A nanobody against an actinomycete nuclear transport factor 2 family protein

This site posed a mixed chemical problem. Its strands offered aliphatic and aromatic side chains interspersed with histidines and an arginine, along with backbone groups available for hydrogen bonding. A binder had to cover the greasy surface without stranding polar groups away from water. The target was a nuclear transport factor 2 family protein from Actinomycetes, possibly a single domain of it, and the binder was a 122-residue nanobody.

Target sequence: MKGASPPTSAASQHLLGNHRVEVSGDRARSLTYARVHHQGAGPFAGRSYECLGEYDDHWARTPAGWLLTSRVFAMTMSIGDVGVLQPG

Starting nanobody: QVQLQESGGGLVQAGGSLRLSCAASGTPIGLKNMGWYRQAPGKEREFVATIDFLGMPIYADSVKGRFTISRDNAKNTVYLQMNSLKPEDTAVYYCAVSEGFEITLSGAWDYWGQGTQVTVSS

This is the structural model for those sequences.
């Protein structure tokens, strides 16, 4: 292997949709579908990684507005080579 | 073990820009969540920005539109580009890392850096 560690990801896109929000007093929960595509670069040219799932977010109301307090990504499926994200 | 080293802090006039870097060693940061927090004197550490393992950013409302978090997994480094700086941005900035599919923005991160001082003068 060559010694240099070039970038392994050239581009990415996050597609979000189907937002559902429930507000209860000073708390809120939102659910959002996510489809995330990463296109490989350098040694990963021609490879990609795609991840589908849902962001499950909790929010609290503060004087400064709504703040996200936690986020969980619930992965439902993935396709391709996760190495695009983890070159070392 | 895992170490995080922040750099890029300093003194800057209001309206100026700085780019912070957080270089990780002891683990690749791919598939990990990265975050920036800050602490001003006499205040609790507060959330600034995170980027999850898929590259989705989250920002505190006070910095949206001015700060940009990014990651370069090949260099094992996360960045915080800070533009339009204000005196209230003065703080020690800390980098953090966690694994998994959950980020708790109030603070359950696996590892923290030592911090870098940012001072914004009027």

All structures and binding effects here were computed, and only experiments could confirm them. Residues were numbered sequentially along each chain, not by an antibody scheme. A script made substitutions in the running best, and each variant was compared with that design. Substituted residues always belonged to the binder, and the partners they touched to the target.

The first variant, M56A, shortened a CDR2 methionine that lay against His14, Leu16 and Tyr55. It was far inferior by the score and yielded no reliable pose. Alanine probably could not reach across the surface that methionine had covered.

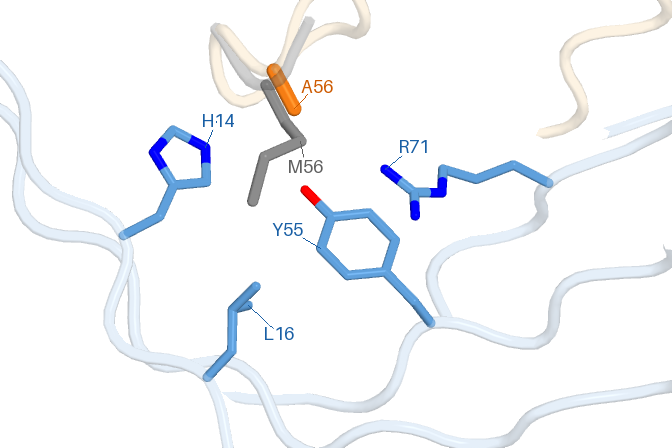
M56A beside target His14, Leu16, Tyr55 and Arg71, with the old side chain gray, the new one orange and target residues blue. Each close-up shows one of several predicted models, with close polar atoms joined by dashes; the discussion ignores those that don't recur across predictions.

L31I and S106A came next. Leu31 in CDR1 had nestled against Val82, Leu85 and Gln86, while Ser106 in CDR3 only grazed Thr69. The pair was inferior by the score. Ile31 merely brushed Gln86, Ala106 had no lasting partner, and binder Asn73 and Phe101 lost contacts with target Pro87 and Phe73, respectively. Branching nearer the backbone may have suited position 31 poorly, though neither substitution was tested alone.

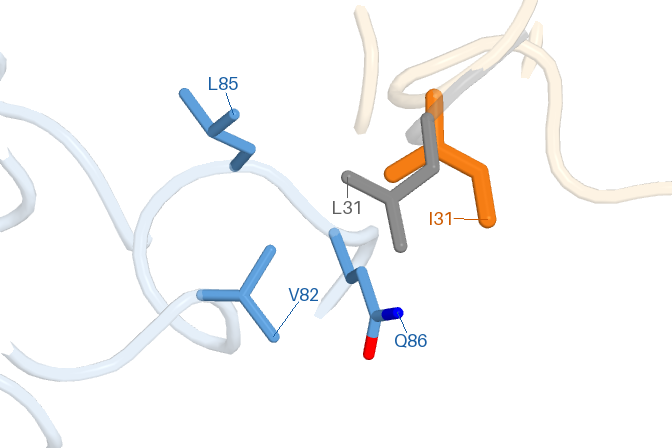
L31I with target Val82, Leu85 and Gln86.

G30S was combined with L54E. Gly30 had skimmed Leu85 and Gln86. Leu54 in CDR2 sat against Val36, Cys51 and Phe73, its backbone hydrogen-bonded to His14 and His38. The result was greatly inferior, with no dependable pose. The cost of burying a carboxylate among nonpolar side chains was a plausible cause.

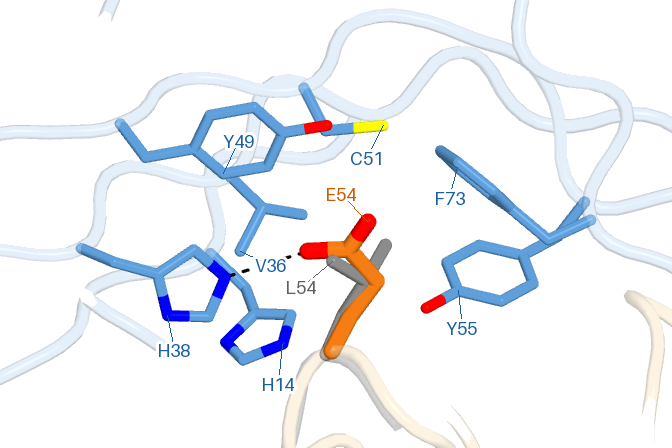
L54E among target His14, Val36, His38, Cys51 and Phe73.

G55H and I58P replaced a glycine lightly touching His14 and an isoleucine resting on Leu68 and Arg71. By the score this variant was much inferior, and it could not be placed with confidence. Losing glycine's flexibility or imposing proline's ring could each have distorted CDR2.

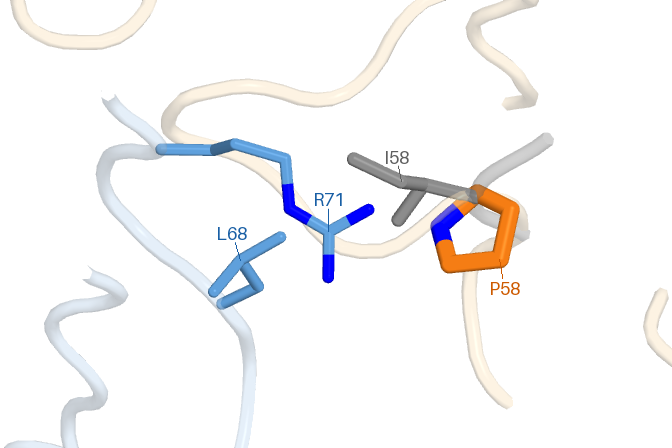
I58P near target Leu68 and Arg71, with the variant overlaid on the earlier pose.

F101N and L105M altered CDR3. Phe101 had paired its backbone with that of Phe73 and leaned on Met75. Leu105 covered Leu68 and Thr69 and made a backbone hydrogen bond with the latter. This variant was superior by the score and became the running best. Asn101 kept the pairing and added a side-chain hydrogen bond to the Phe73 backbone, Met105 preserved leucine's contacts, and binder positions 53 and 101 both left Met75. The added bond may have helped, but the credit belonged to the pair.

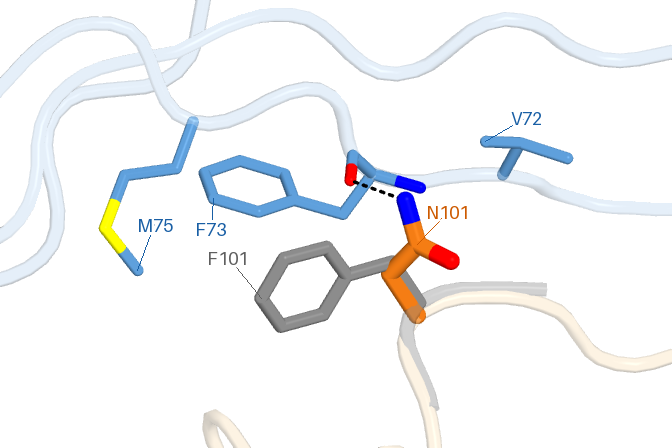
F101N alongside target Val72, Phe73 and Met75.

M56F with M105L changed the methionine on His14, Leu16 and Tyr55 and the one on Leu68 and Thr69. It proved far inferior, and no convincing pose emerged. Because Leu105 had fitted in the starting design, suspicion fell on the rigid ring at 56, which might not have followed the surface as methionine did.

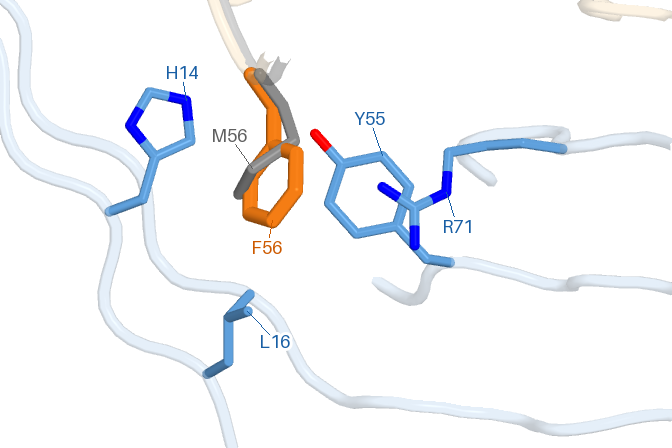
M56F with target His14, Leu16, Tyr55 and Arg71.

In D52P plus N101S, the old CDR2 aspartate had hydrogen-bonded to and rested against Tyr55, and the asparagine had bonded to the Phe73 backbone. The variant was inferior by a wide margin and lacked a trustworthy pose. Proline could not supply aspartate's bond and might have bent the loop, although serine's share was unknown.

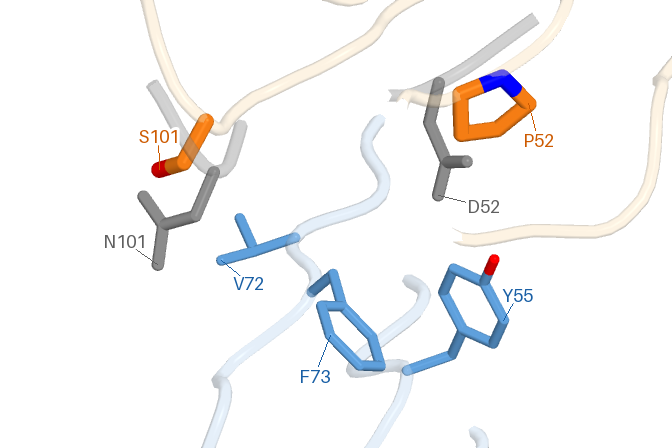
N101S and D52P with target Tyr55, Val72 and Phe73.

L54K and T104Q replaced the leucine on Val36, Cys51 and Phe73 and a threonine that brushed Thr69 and Ser70. The score marked this variant as far inferior, and its placement was unresolved. As with glutamate, a charge at 54 probably suited the nonpolar surroundings badly.

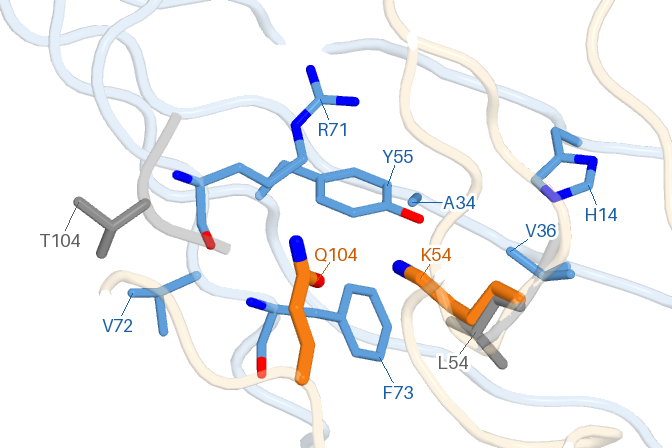
L54K and T104Q near target His14, Val36, Tyr55, Arg71 and Phe73, with the variant superimposed on the earlier pose.

N101G and S106D removed the asparagine bonded to Phe73 and changed a serine that now had no steady partner. The variant was about level by the score, so the running best stayed. Gly101 only skimmed Arg71 and Val72, and Asp106 found no partner, while binder Asn73 and Ala74 gained contacts with target Leu85 and Thr8. Either the bonds at 101 mattered little or these gains offset their loss.

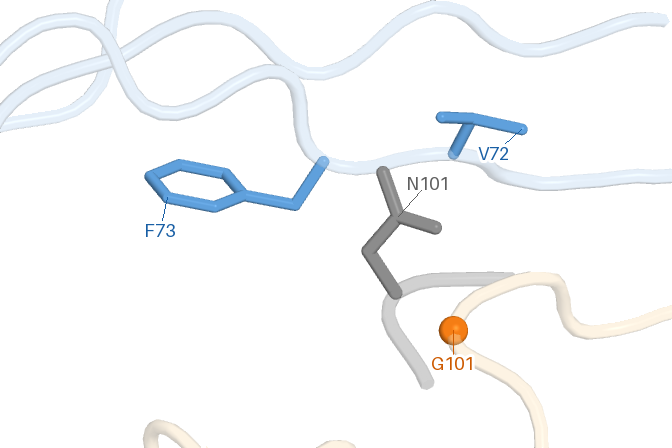
N101G next to target Val72 and Phe73.

I103V trimmed a CDR3 residue whose backbone paired with that of Arg71. It was inferior by the score. The hydrogen bond survived, so the contacts did not explain the drop.

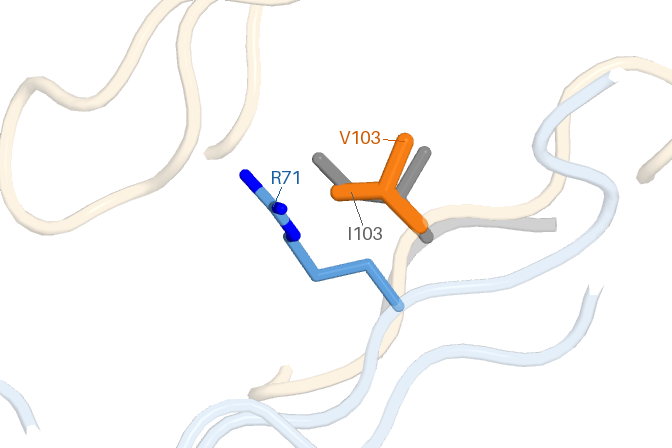
I103V with target Arg71.

N101W put tryptophan in place of the asparagine bonded to Phe73. This variant came out inferior. Trp101 lost those bonds and just reached Met75, and binder Asn73 left target Pro87. The bulky indole may have shifted the loop without finding much compensating packing.

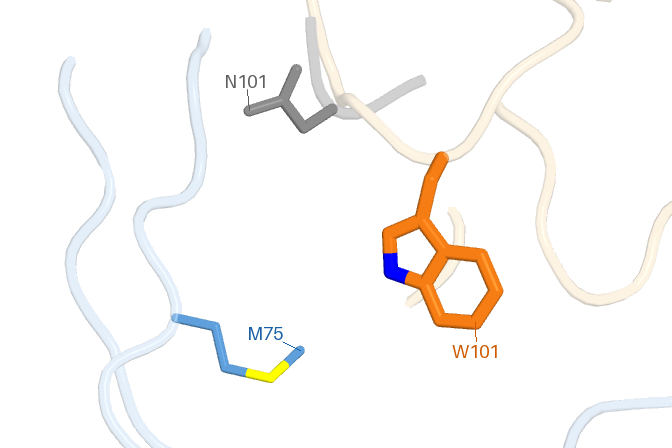
N101W near target Met75, with the old binder overlaid on the new pose.

M34L changed a CDR1 residue with no consistent target contact. Superior by the score, it became the running best. Leu34 also stayed off the target, and binder Asn101 lost its bonds to Phe73. The interface contacts offered no explanation, though better packing within the nanobody was a possibility.

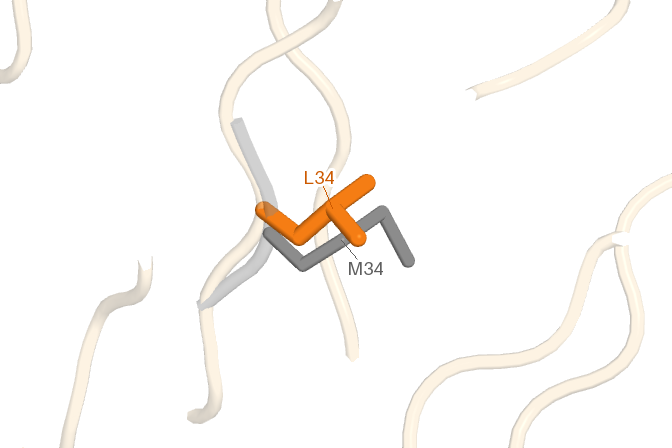
M34L, with no target residue close enough to be drawn.

L31A and L54Q replaced the leucine on Val82, Leu85 and Gln86 and the leucine on Val36, Cys51 and Phe73. The combination was far inferior. Ala31 only grazed Gln86. Gln54 kept the packing and gained a hydrogen bond to Tyr55 but lost the backbone bond to His38, and binder Phe53 picked up Leu85. The new contacts apparently could not repay the loss of nonpolar cover.

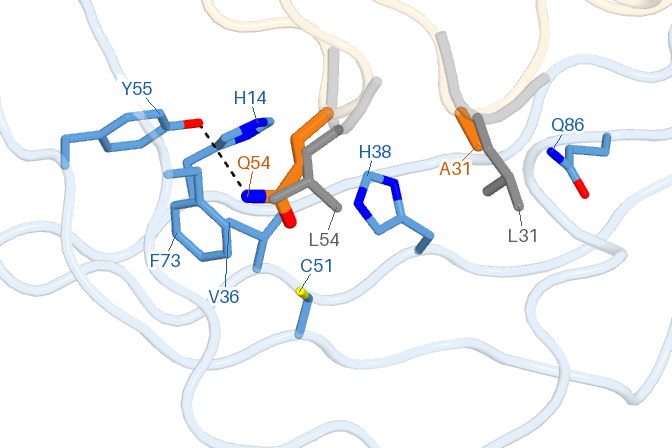
L54Q and L31A with target Val36, His38, Tyr55, Phe73 and Gln86.

F53L exchanged a CDR2 ring that rested on Phe73. By the score it was greatly inferior. Leu53 made only glancing contact with Phe73 and Leu85, although the backbone of binder Gly30 gained a bond to Gln86. This single substitution suggested that a broad aromatic face mattered here.

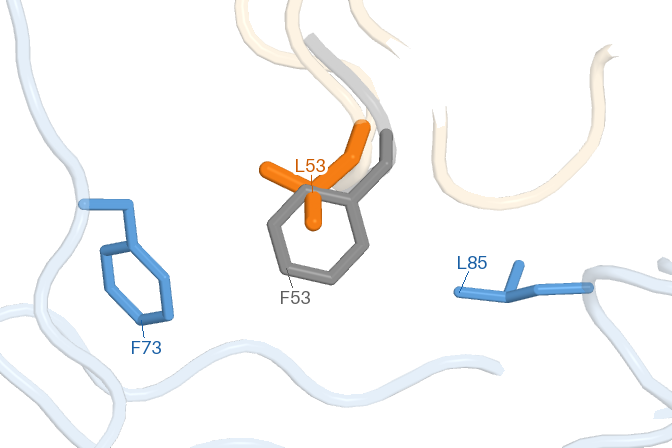
F53L with target Phe73 and Leu85.

G30S returned with I103T, changing the glycine near Leu85 and Gln86 and the isoleucine paired with Arg71. The outcome was inferior. Ser30 bonded to the Leu85 backbone and lay against Gln86, and Thr103 retained the pairing. Taken with the valine result, this hinted that isoleucine's larger nonpolar side chain was useful, though serine could also have contributed.

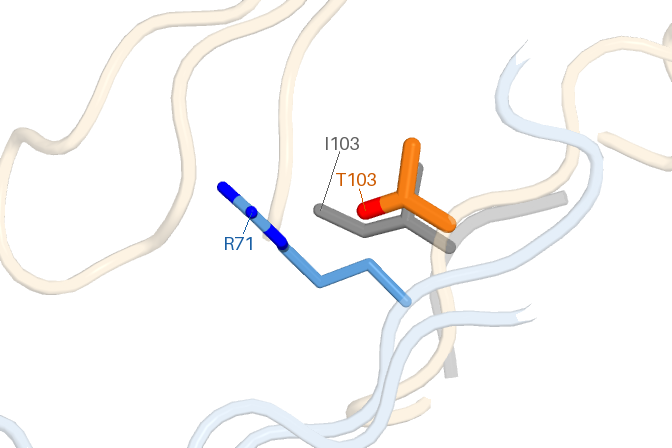
I103T beside target Arg71.

L54F enlarged the leucine seated on Val36, Cys51 and Phe73. The variant was much inferior by the score. Phe54 kept that packing and the bonds to His14 and His38 and also reached Leu85, but binder Asp52 no longer lay against Tyr55. The ring probably crowded its neighbors, so nonpolar character alone seemed insufficient.

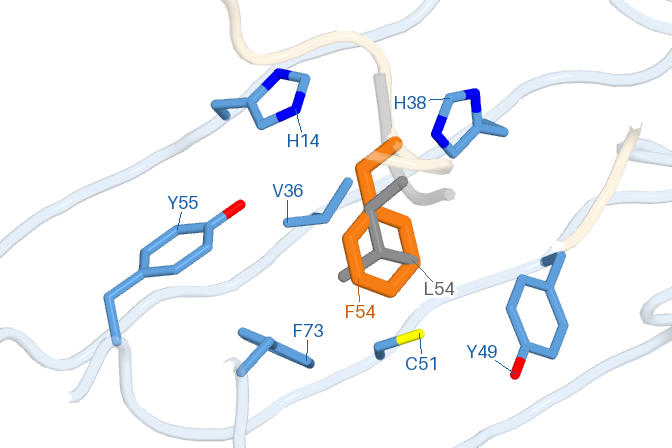
L54F among target His14, Val36, His38, Cys51, Tyr55 and Phe73.

T104D and M105L changed the threonine brushing Thr69 and Ser70 and the methionine on Leu68 and Thr69. This pair was superior by the score and was carried forward. Both new residues kept their predecessors' contacts, leaving the gain unexplained. Aspartate might have benefited from the charge of target Arg71, but no salt bridge appeared and neither substitution was isolated.

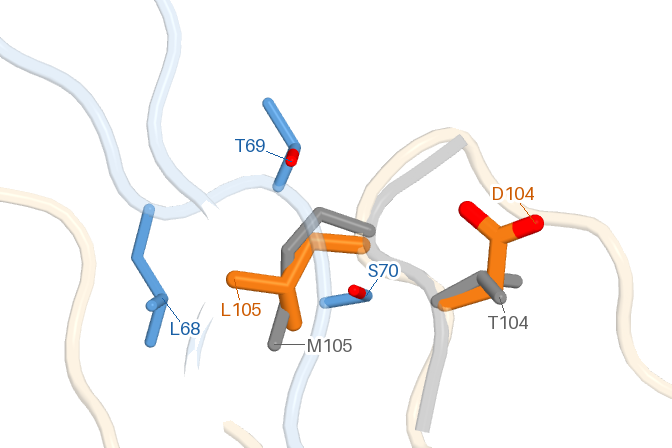
M105L and T104D with target Leu68, Thr69 and Ser70.

D52I with L54F replaced the aspartate bonded to Tyr55 and the leucine on Val36, Cys51 and Phe73. It was far inferior and gave no credible pose. Phe54 had already been costly alone, and removing the hydrogen bond may have compounded the damage.

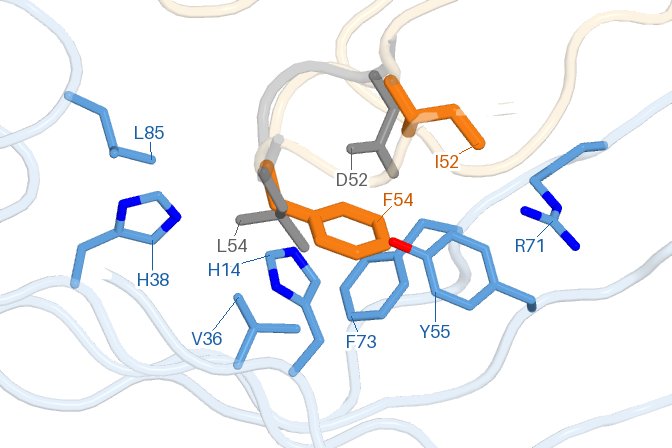
L54F and D52I near target His14, Val36, His38, Tyr55 and Phe73, with the variant overlaid on the earlier pose.

G30P and P57Y changed the glycine skimming Leu85 and Gln86 and a CDR2 proline just touching Arg71. The score placed this variant as greatly inferior. Pro30 met Pro87 and Tyr57 had no steady partner, while binder Asn101 regained its bonds to Phe73 and binder Glu102 left Ser70. Altered loop geometry at either position could have outweighed the gains.

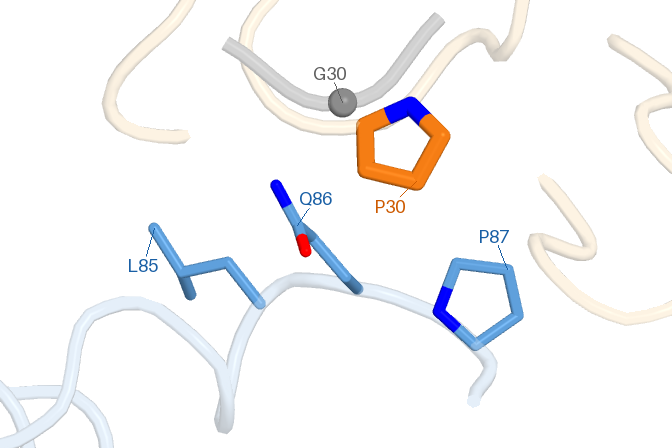
G30P with target Leu85, Gln86 and Pro87.

The best design overall therefore carried M34L, F101N and T104D, with position 105 back at leucine. It was far superior to the start by the score, and its predicted interface was moderately confident.

Final nanobody: QVQLQESGGGLVQAGGSLRLSCAASGTPIGLKNLGWYRQAPGKEREFVATIDFLGMPIYADSVKGRFTISRDNAKNTVYLQMNSLKPEDTAVYYCAVSEGNEIDLSGAWDYWGQGTQVTVSS

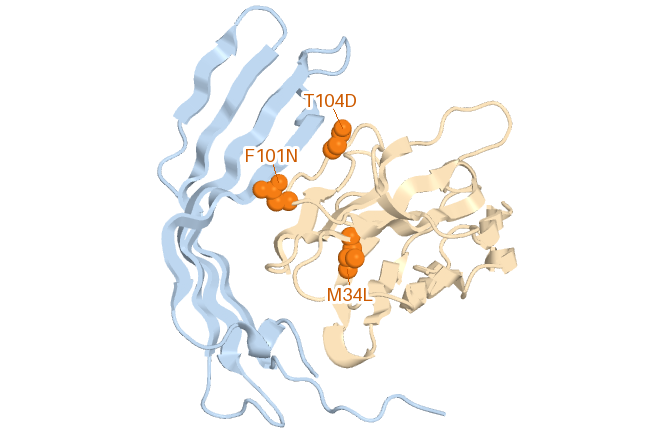
The whole final complex, with the target pale blue, the binder pale orange and side chains that differ from the start shown as orange spheres.

The predictions favored a closely fitted CDR2, with aromatic Phe53 on target Phe73, Leu54 against Val36, Cys51 and Phe73, and flexible Met56 across His14, Leu16 and Tyr55. Asp52 bonding to Tyr55, Ile58 on Leu68 and Arg71, and Leu31 on Val82, Leu85 and Gln86 also appeared worth keeping, though they were changed only in pairs. In CDR3, the favored arrangement had Ile103 and Leu105 pairing their backbones with target Arg71 and Thr69, with room for polar residues at 101 and 104. The predictions disfavored charged, polar or aromatic replacements at 54, smaller side chains at 53, 56 and 103, and tryptophan at 101. Variants introducing proline at 30, 52 or 58 also fared badly, and added contacts did not reliably improve predicted binding when the existing fit was disturbed.